Researcher: The target is a bacterial Immunity protein 30 domain-containing protein.

Target sequence: MDGEDFKEVCAYYGAAMYFAQCLEHGIANAMIFLDLIPRTKGKWTDEEYENYYASNFDKTLGNLIKALKSVSTLPADLEEKLTESRNKRAYLAHHFFREAMDMLAAGKYEEVIESLESYRSFFEETDQSLDKFIMPVMIKSGFTEERMQQALKEYNELMKNGS

Starting binder: SLSLFDDDDEESQKLAAEIFDFFMKRLEKIVKKAKKTGAEAAAVAAVVAFLERYLRRFRQYRRQRQ

Computed backbone of the complex, before any changes:
């Protein structure tokens, strides 16, 4: 067994799990625009925001998807991708290495890596579909490109001056 | 189309501006709190990363519409 090949497999596994986590964070953030802002009419307290945000980050991907569906009507293709992402994430977390063991022992690292890259790509595509769904809501809530660009400019100046 | 989400309705535009301002004041409060504990640089970097992530998503959204 080549140690460099196994390290590469672990890197692709980490990348797949990282993109799964990015998707989870995307759903949690979407809940702010689909639920918190409409319920409070944009006038939440710091405590309400912190409690809302923390509670969503404690949820499993399955519970996040359920929460998203409870406050919005998802396009069918997005809902299908989210359901499949939950299944893929569960497989990666609980079954992947155990069931890939025979292929890894046989030195079939390329096939395992292609599978992991397929998972990573699927999570990314699902996150992009979520963005397409949520971006109009964000814009309508005042998060326009111009305002976000100006805010970034201001905070970049703070970061430079904070040295 | 989606490029026209800013309605001419003055009440909707005012609410949108107020929502964004409230969010930005919350970020400012987080940074000020971090300043008192010596963590300002980390807090500012986190805000920058957050804003950069959403701007990348804006660019992707715009390309999909074109």
């Amino acid at each position: 067994m080549d140690g460099e090949d196994f390290k590469e497999v672990c890197a692709y596994y980490g990348a797949a799990m990282y993109f799964a986590q990015c998707l989870e964070h995307g759903i949690a953030n979407a809940m702010i625009f689909l639920d918190l802002i409409p319920r409070t009419k944009g006038k939440w307290t710091d405590e309400e925001y912190e409690n809302y945000y923390a509670s969503n980050f404690d949820k499993t991907l399955g519970n996040l998807i359920k929460a998203l569906k409870s406050v919005s009507t998802l396009p069918a293709d997005l809902e299908e991708k989210l359901t499949e992402s939950r299944n893929k994430r569960a497989y990666l977390a609980h079954h992947f290495f155990r069931e890939a063991m025979d292929m890894l022992a046989a030195g079939k690292y390329e096939e395992v890596i292609e599978s992991l890259e397929s998972y990573r790509s699927f999570f990314e595509e699902t996150d992009q579909s979520l963005d397409k769904f949520i971006m109009p809501v964000m814009i309508k809530s005042g998060f326009t490109e111009e305002r976000m660009q100006q805010a970034l400019k201001e905070y970049n100046e703070l970061m430079k001056n904070g040295s | 189309s989606l490029s026209l989400f800013d309605d001419d309705d003055e009440e909707s535009q005012k609410l949108a501006a107020e929502i964004f301002d409230f969010f930005m004041k919350r970020l400012e409060k987080i940074v000020k709190k971090a300043k008192k504990t010596g963590a300002e640089a980390a807090a500012v970097a986190a805000v920058v990363a957050f804003l950069e992530r959403y701007l990348r998503r804006f660019r992707q959204y715009r390309r999909q519409r074109q």

Modeller: Every structure and every effect on binding here is computed, a judgement drawn from a predicted interface rather than a measurement.

Researcher: What does F20Y+L51R do to the starting binder?

Modeller: It is predicted to be strongly deleterious, with no reliable bound arrangement. Binder F20 in helix 2 and L51 in helix 3 originally flank target M148, with L51 also against L152 and Y155. A hydroxyl or charge probably suits this greasy patch poorly.

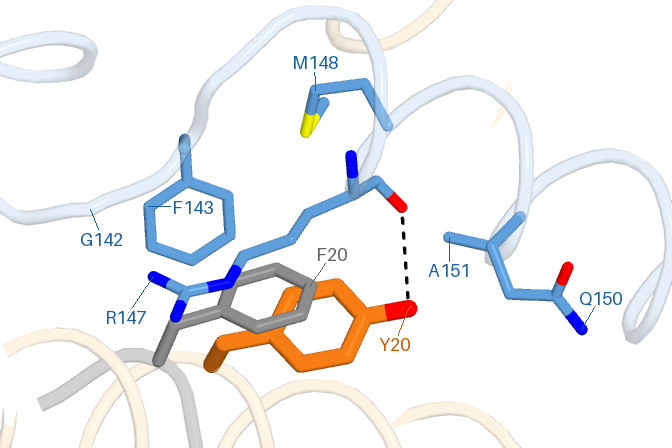
F20Y near target F143, R147 and M148, with the old side chain gray, the new orange and target residues blue. Dashes in these pictures mark polar contacts in a single prediction; the text goes by what most predictions agree on, which may be fewer bonds.

Researcher: And F23V+E28F, in helix 2?

Modeller: The modelled interaction gets much weaker, and the binder's placement becomes uncertain. Its F23 lay against target F143, while E28 only grazed Y155. Valine may be too short, though either mutation could be responsible.

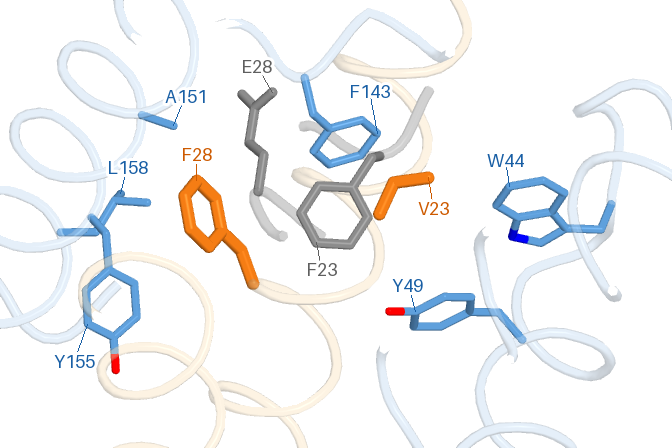
F23V+E28F with target W44, F143 and Y155.

Researcher: What about A16L+R62Y?

Modeller: The predicted effect is negative. In helix 2, leucine reaches target S141 and G142, which alanine hardly met, but binder F20 loses G142. Near the end of helix 3, tyrosine trades a salt bridge with target E145 for contact with I139. The costs can't be separated.

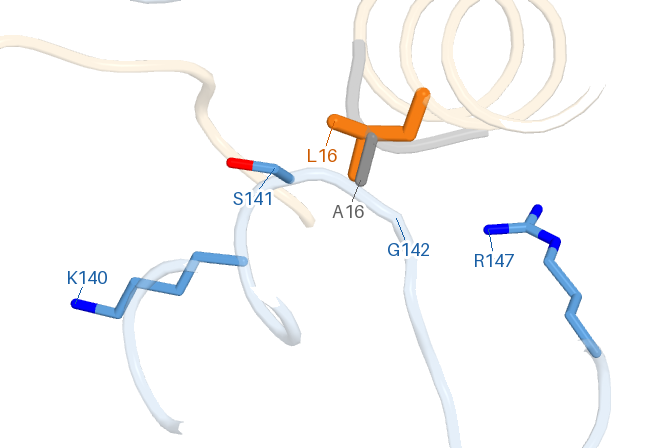
A16L beside target S141 and G142.

Researcher: How does L51N+L55I fare?

Modeller: It is predicted to bind far more weakly, with no dependable complex. Both leucines covered target M148 and L152. Asparagine is polar and isoleucine branches near the backbone, so either could spoil that fit.

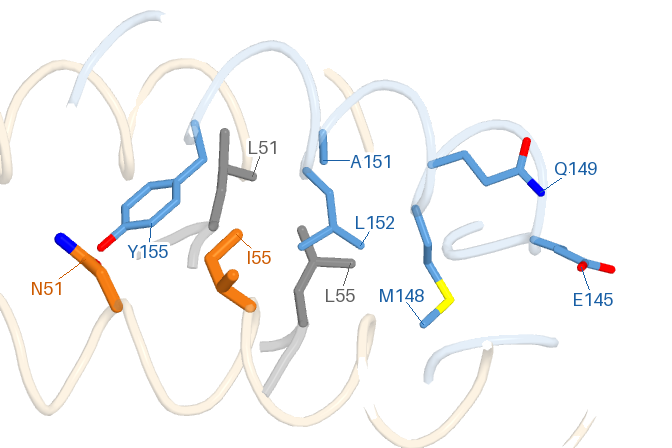
L51N+L55I facing target M148, L152 and Y155.

Researcher: What does A16R do alone?

Modeller: It is predicted to be beneficial, and this design becomes the parent. Arginine lies along target K140, S141 and G142, and binder D6 gains a salt bridge to K140. Its reach plausibly outweighs the contacts lost by binder E18 and M24.

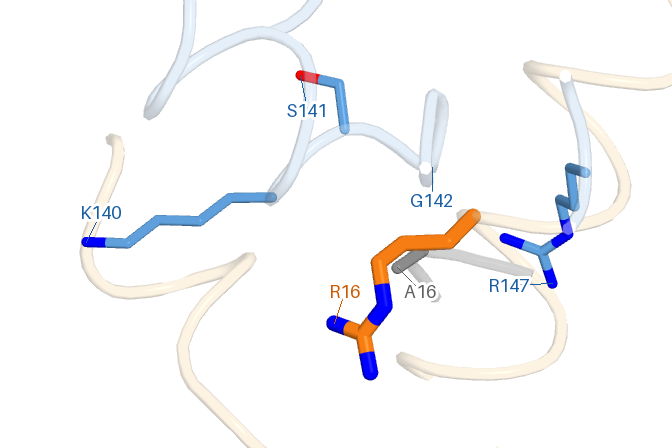
A16R alongside target K140, S141 and G142.

Researcher: Next, I19L+L27F in helix 2?

Modeller: The modelled interaction gets weaker. L19 keeps target I37 and G42 and adds W44 and S141, but binder F23 loses I32 and W44. Position 27 skims target Y155 either way. The reshaped side chains may disturb their neighbours.

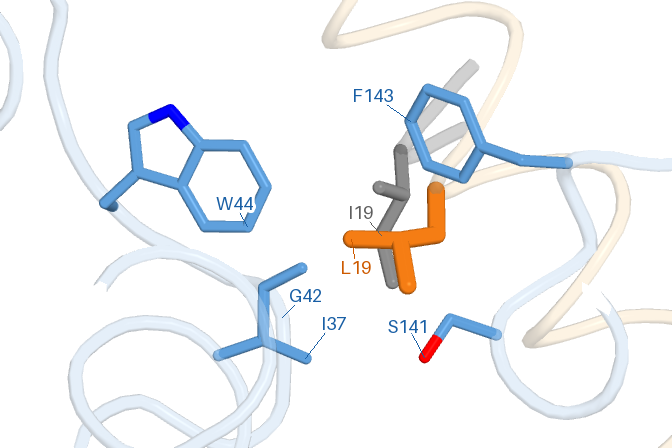
I19L among target I37, G42 and W44.

Researcher: And V48R, in helix 3?

Modeller: This mutation is predicted to be deleterious. Arginine hydrogen-bonds to target N156 but gives up valine's contact with Y155, and binder Y54 loses M135 and F143. Compact, nonpolar packing seems worth more here.

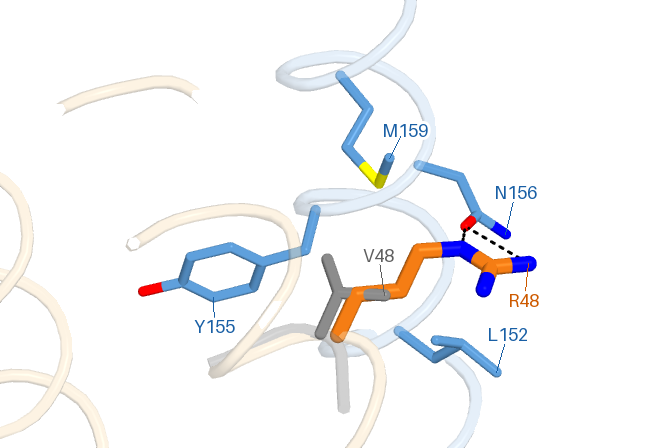
V48R near target Y155, N156 and M159.

Researcher: What happens with L4F+F5Y, in helix 1?

Modeller: The binder is predicted to bind more tightly, so both mutations carry forward. F4 settles on target I37, P38 and K41, where leucine had no lasting contact. Y5 keeps the old ring's contacts, adds P38 and V137, and hydrogen-bonds to the target's F33 backbone. Together they probably anchor this helix.

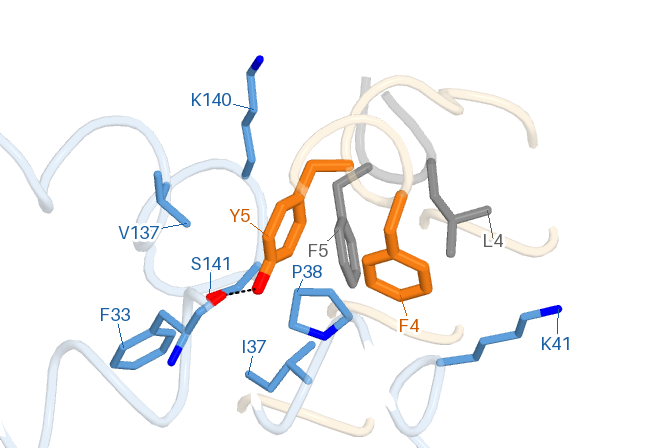
L4F+F5Y with target F33, I37, P38 and K41.

Researcher: Then V44W+Y54F, in helix 3?

Modeller: The predicted effect is strongly negative. W44 on the binder adds target Y155 to L158 and M159, and F54 adds M135 and F143 to M138 and M148, so the contacts don't explain it. Tryptophan's bulk or the missing hydroxyl might.

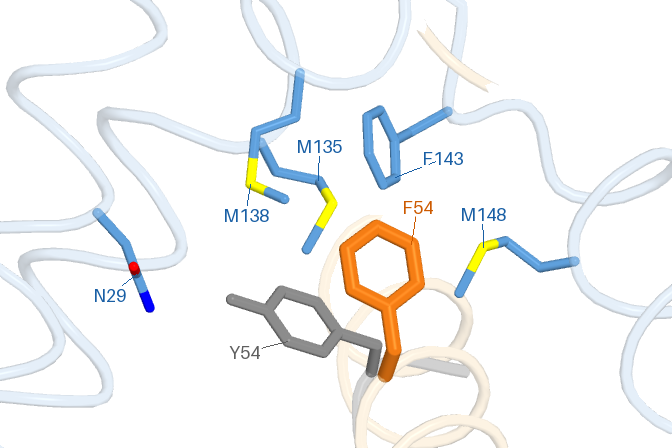
Y54F amid target M135, M138, F143 and M148.

Researcher: How about F23W+V44T?

Modeller: The modelled interaction becomes much weaker. The larger ring keeps target W44, Y49 and F143 but loses I32, while the more polar threonine keeps M159 and loses L158. Both sites may need a closely matched hydrophobic shape.

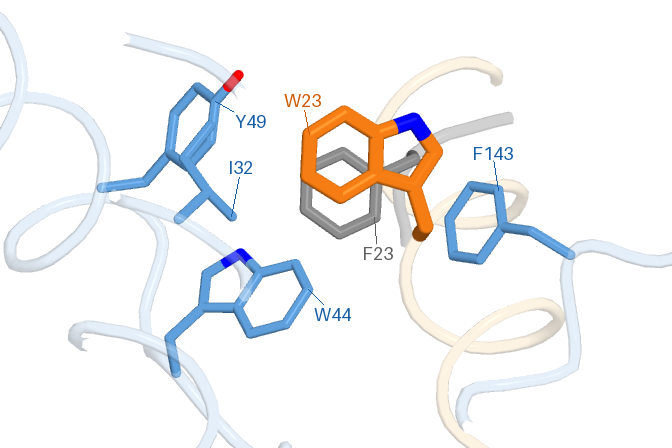
F23W near target I32, W44, Y49 and F143.

Researcher: What if F4L+R16A restores those starting residues?

Modeller: Binding is predicted to weaken. Leucine lets go of target I37, P38 and K41, and alanine loses arginine's packing and its hydrogen bond to the target's K140 backbone. Binder Y5 also loses its hydrogen bond, suggesting these anchors support each other.

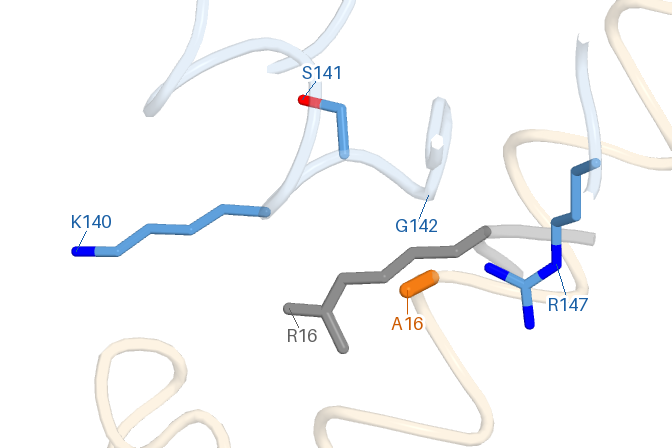
R16A beside target K140, S141 and G142.

Researcher: And Y54W+R57L, in helix 3?

Modeller: It is predicted to be neutral, so the parent stays. Tryptophan spreads onto target D131, I134 and M135, while leucine forfeits salt bridges to D127 and D131. These changes may cancel, or neither may matter much.

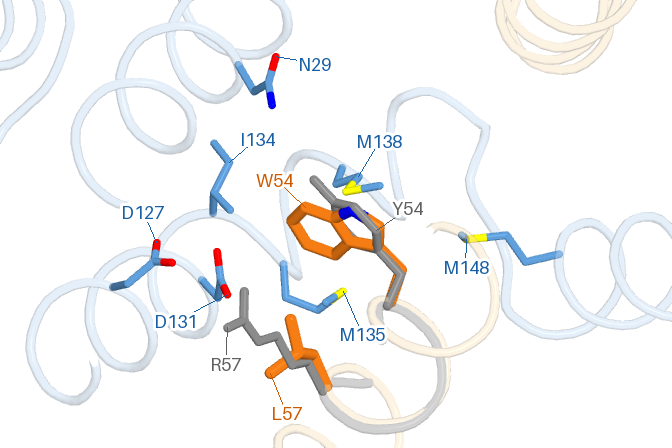
Y54W+R57L with target D127, D131 and M135.

Researcher: What about S1F+Y61S, towards opposite ends of the binder?

Modeller: The modelled interaction is about unchanged, and neither mutation is kept. Phenylalanine finds target L34, P38 and S72, which serine didn't hold, while S61 abandons M135, P136 and I139. One patch may compensate for the other.

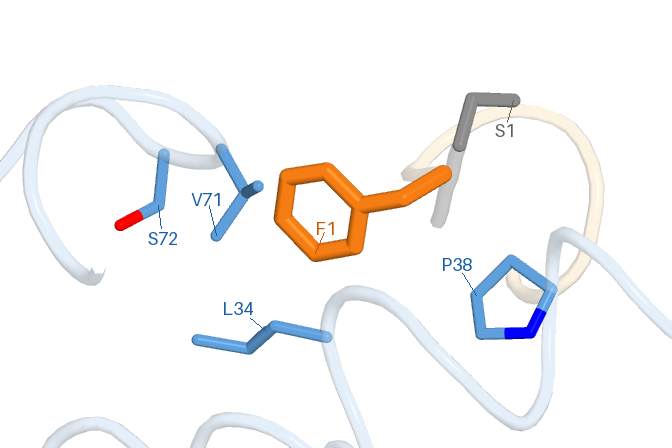
S1F near target L34, P38 and S72.

Researcher: And F4L+A45M?

Modeller: The predicted effect is negative. L4 retains only target K41, losing I37 and P38. In helix 3, methionine just brushes target M159, as alanine did, and binder V48 loses that residue. Both steps containing F4L favor the ring, though neither isolates it.

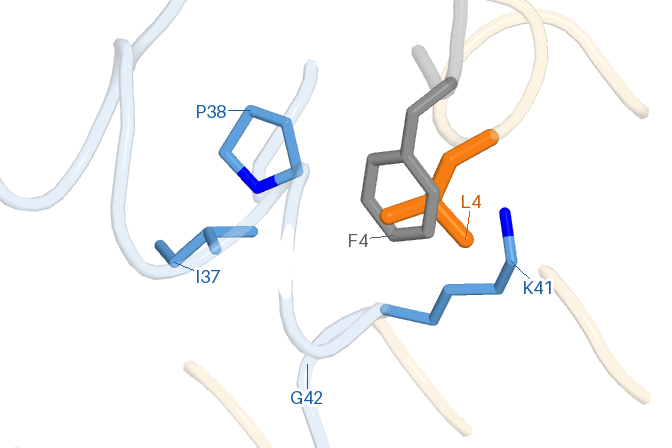
F4L by target I37, P38 and K41.

Researcher: What does F20S+L55K do?

Modeller: It is predicted to be severely deleterious. Serine hydrogen-bonds to target R147 but leaves M148, and lysine loses E145, M148 and Q149, scarcely reaching L152. New polar contacts apparently can't replace the hydrophobic cover on M148.

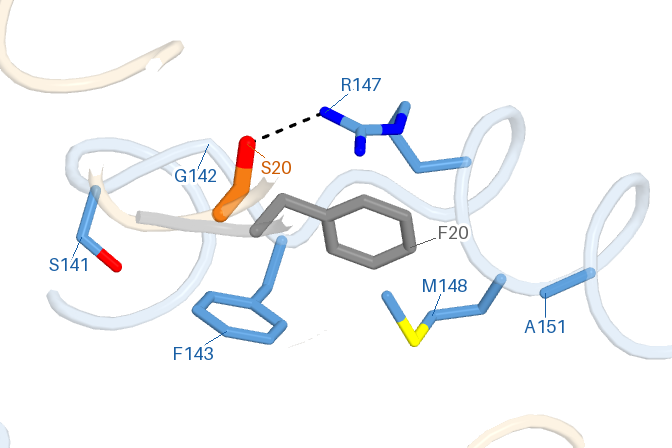
F20S with target F143, R147 and M148.

Researcher: How does F50W+R62E, in helix 3, turn out?

Modeller: The modelled interaction gets stronger, making this the new parent. Tryptophan reaches target F143 and M148, where phenylalanine had no stable contact, while E62 gives up the salt bridge to target E145. The added packing is the likelier cause, though the mutations come together.

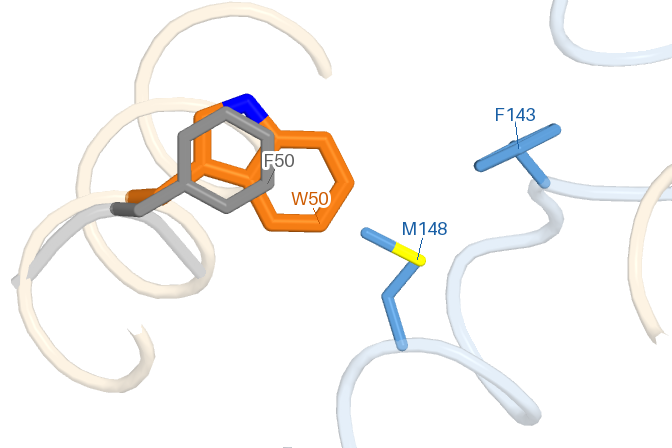
F50W against target F143 and M148.

Researcher: And I19V+F58A?

Modeller: This design is predicted to bind more weakly. Valine keeps target I37 and W44 but loses S141, and alanine in helix 3 keeps M135 but loses I139 and E145. The smaller side chains probably leave gaps.

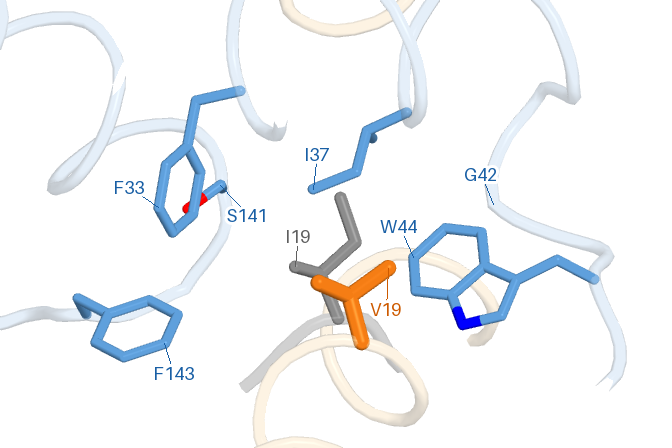
I19V near target I37, W44 and S141.

Researcher: Which design is best overall?

Modeller: The one carrying L4F+F5Y+A16R+F50W+R62E. It is predicted to bind far more tightly than the start, with a confidently modelled interface.

Final binder: SLSFYDDDDEESQKLRAEIFDFFMKRLEKIVKKAKKTGAEAAAVAAVVAWLERYLRRFRQYERQRQ

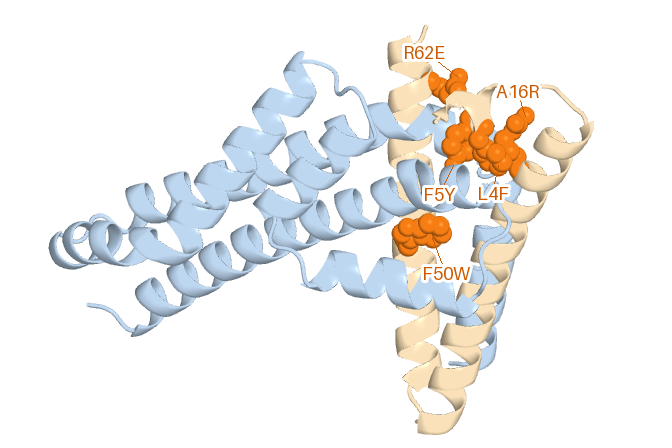
The final complex, with the target pale blue, the binder pale orange and side chains that differ from the start as orange spheres.

Researcher: What does this target want from a binder?

Modeller: The predictions favor a hydrophobic core, with binder F20, F23, W50, L51, Y54 and L55 covering target F143, M148 and L152. Beside it, they favor compact valines at binder 44 and 48 against target Y155 and M159, isoleucine at 19 and a ring at 58. Aromatics at binder 4 and 5 suit the surface around target P38, and arginine at 16 suits the stretch from K140 to G142. The salt bridges from binder 57 and 62 appear negotiable.

They disfavor charged or small polar residues in the core, shrinking its side chains, and tryptophan at binder 23 or 44. Most of this comes from paired mutations, so the evidence for single positions is firmest at 16 and 48.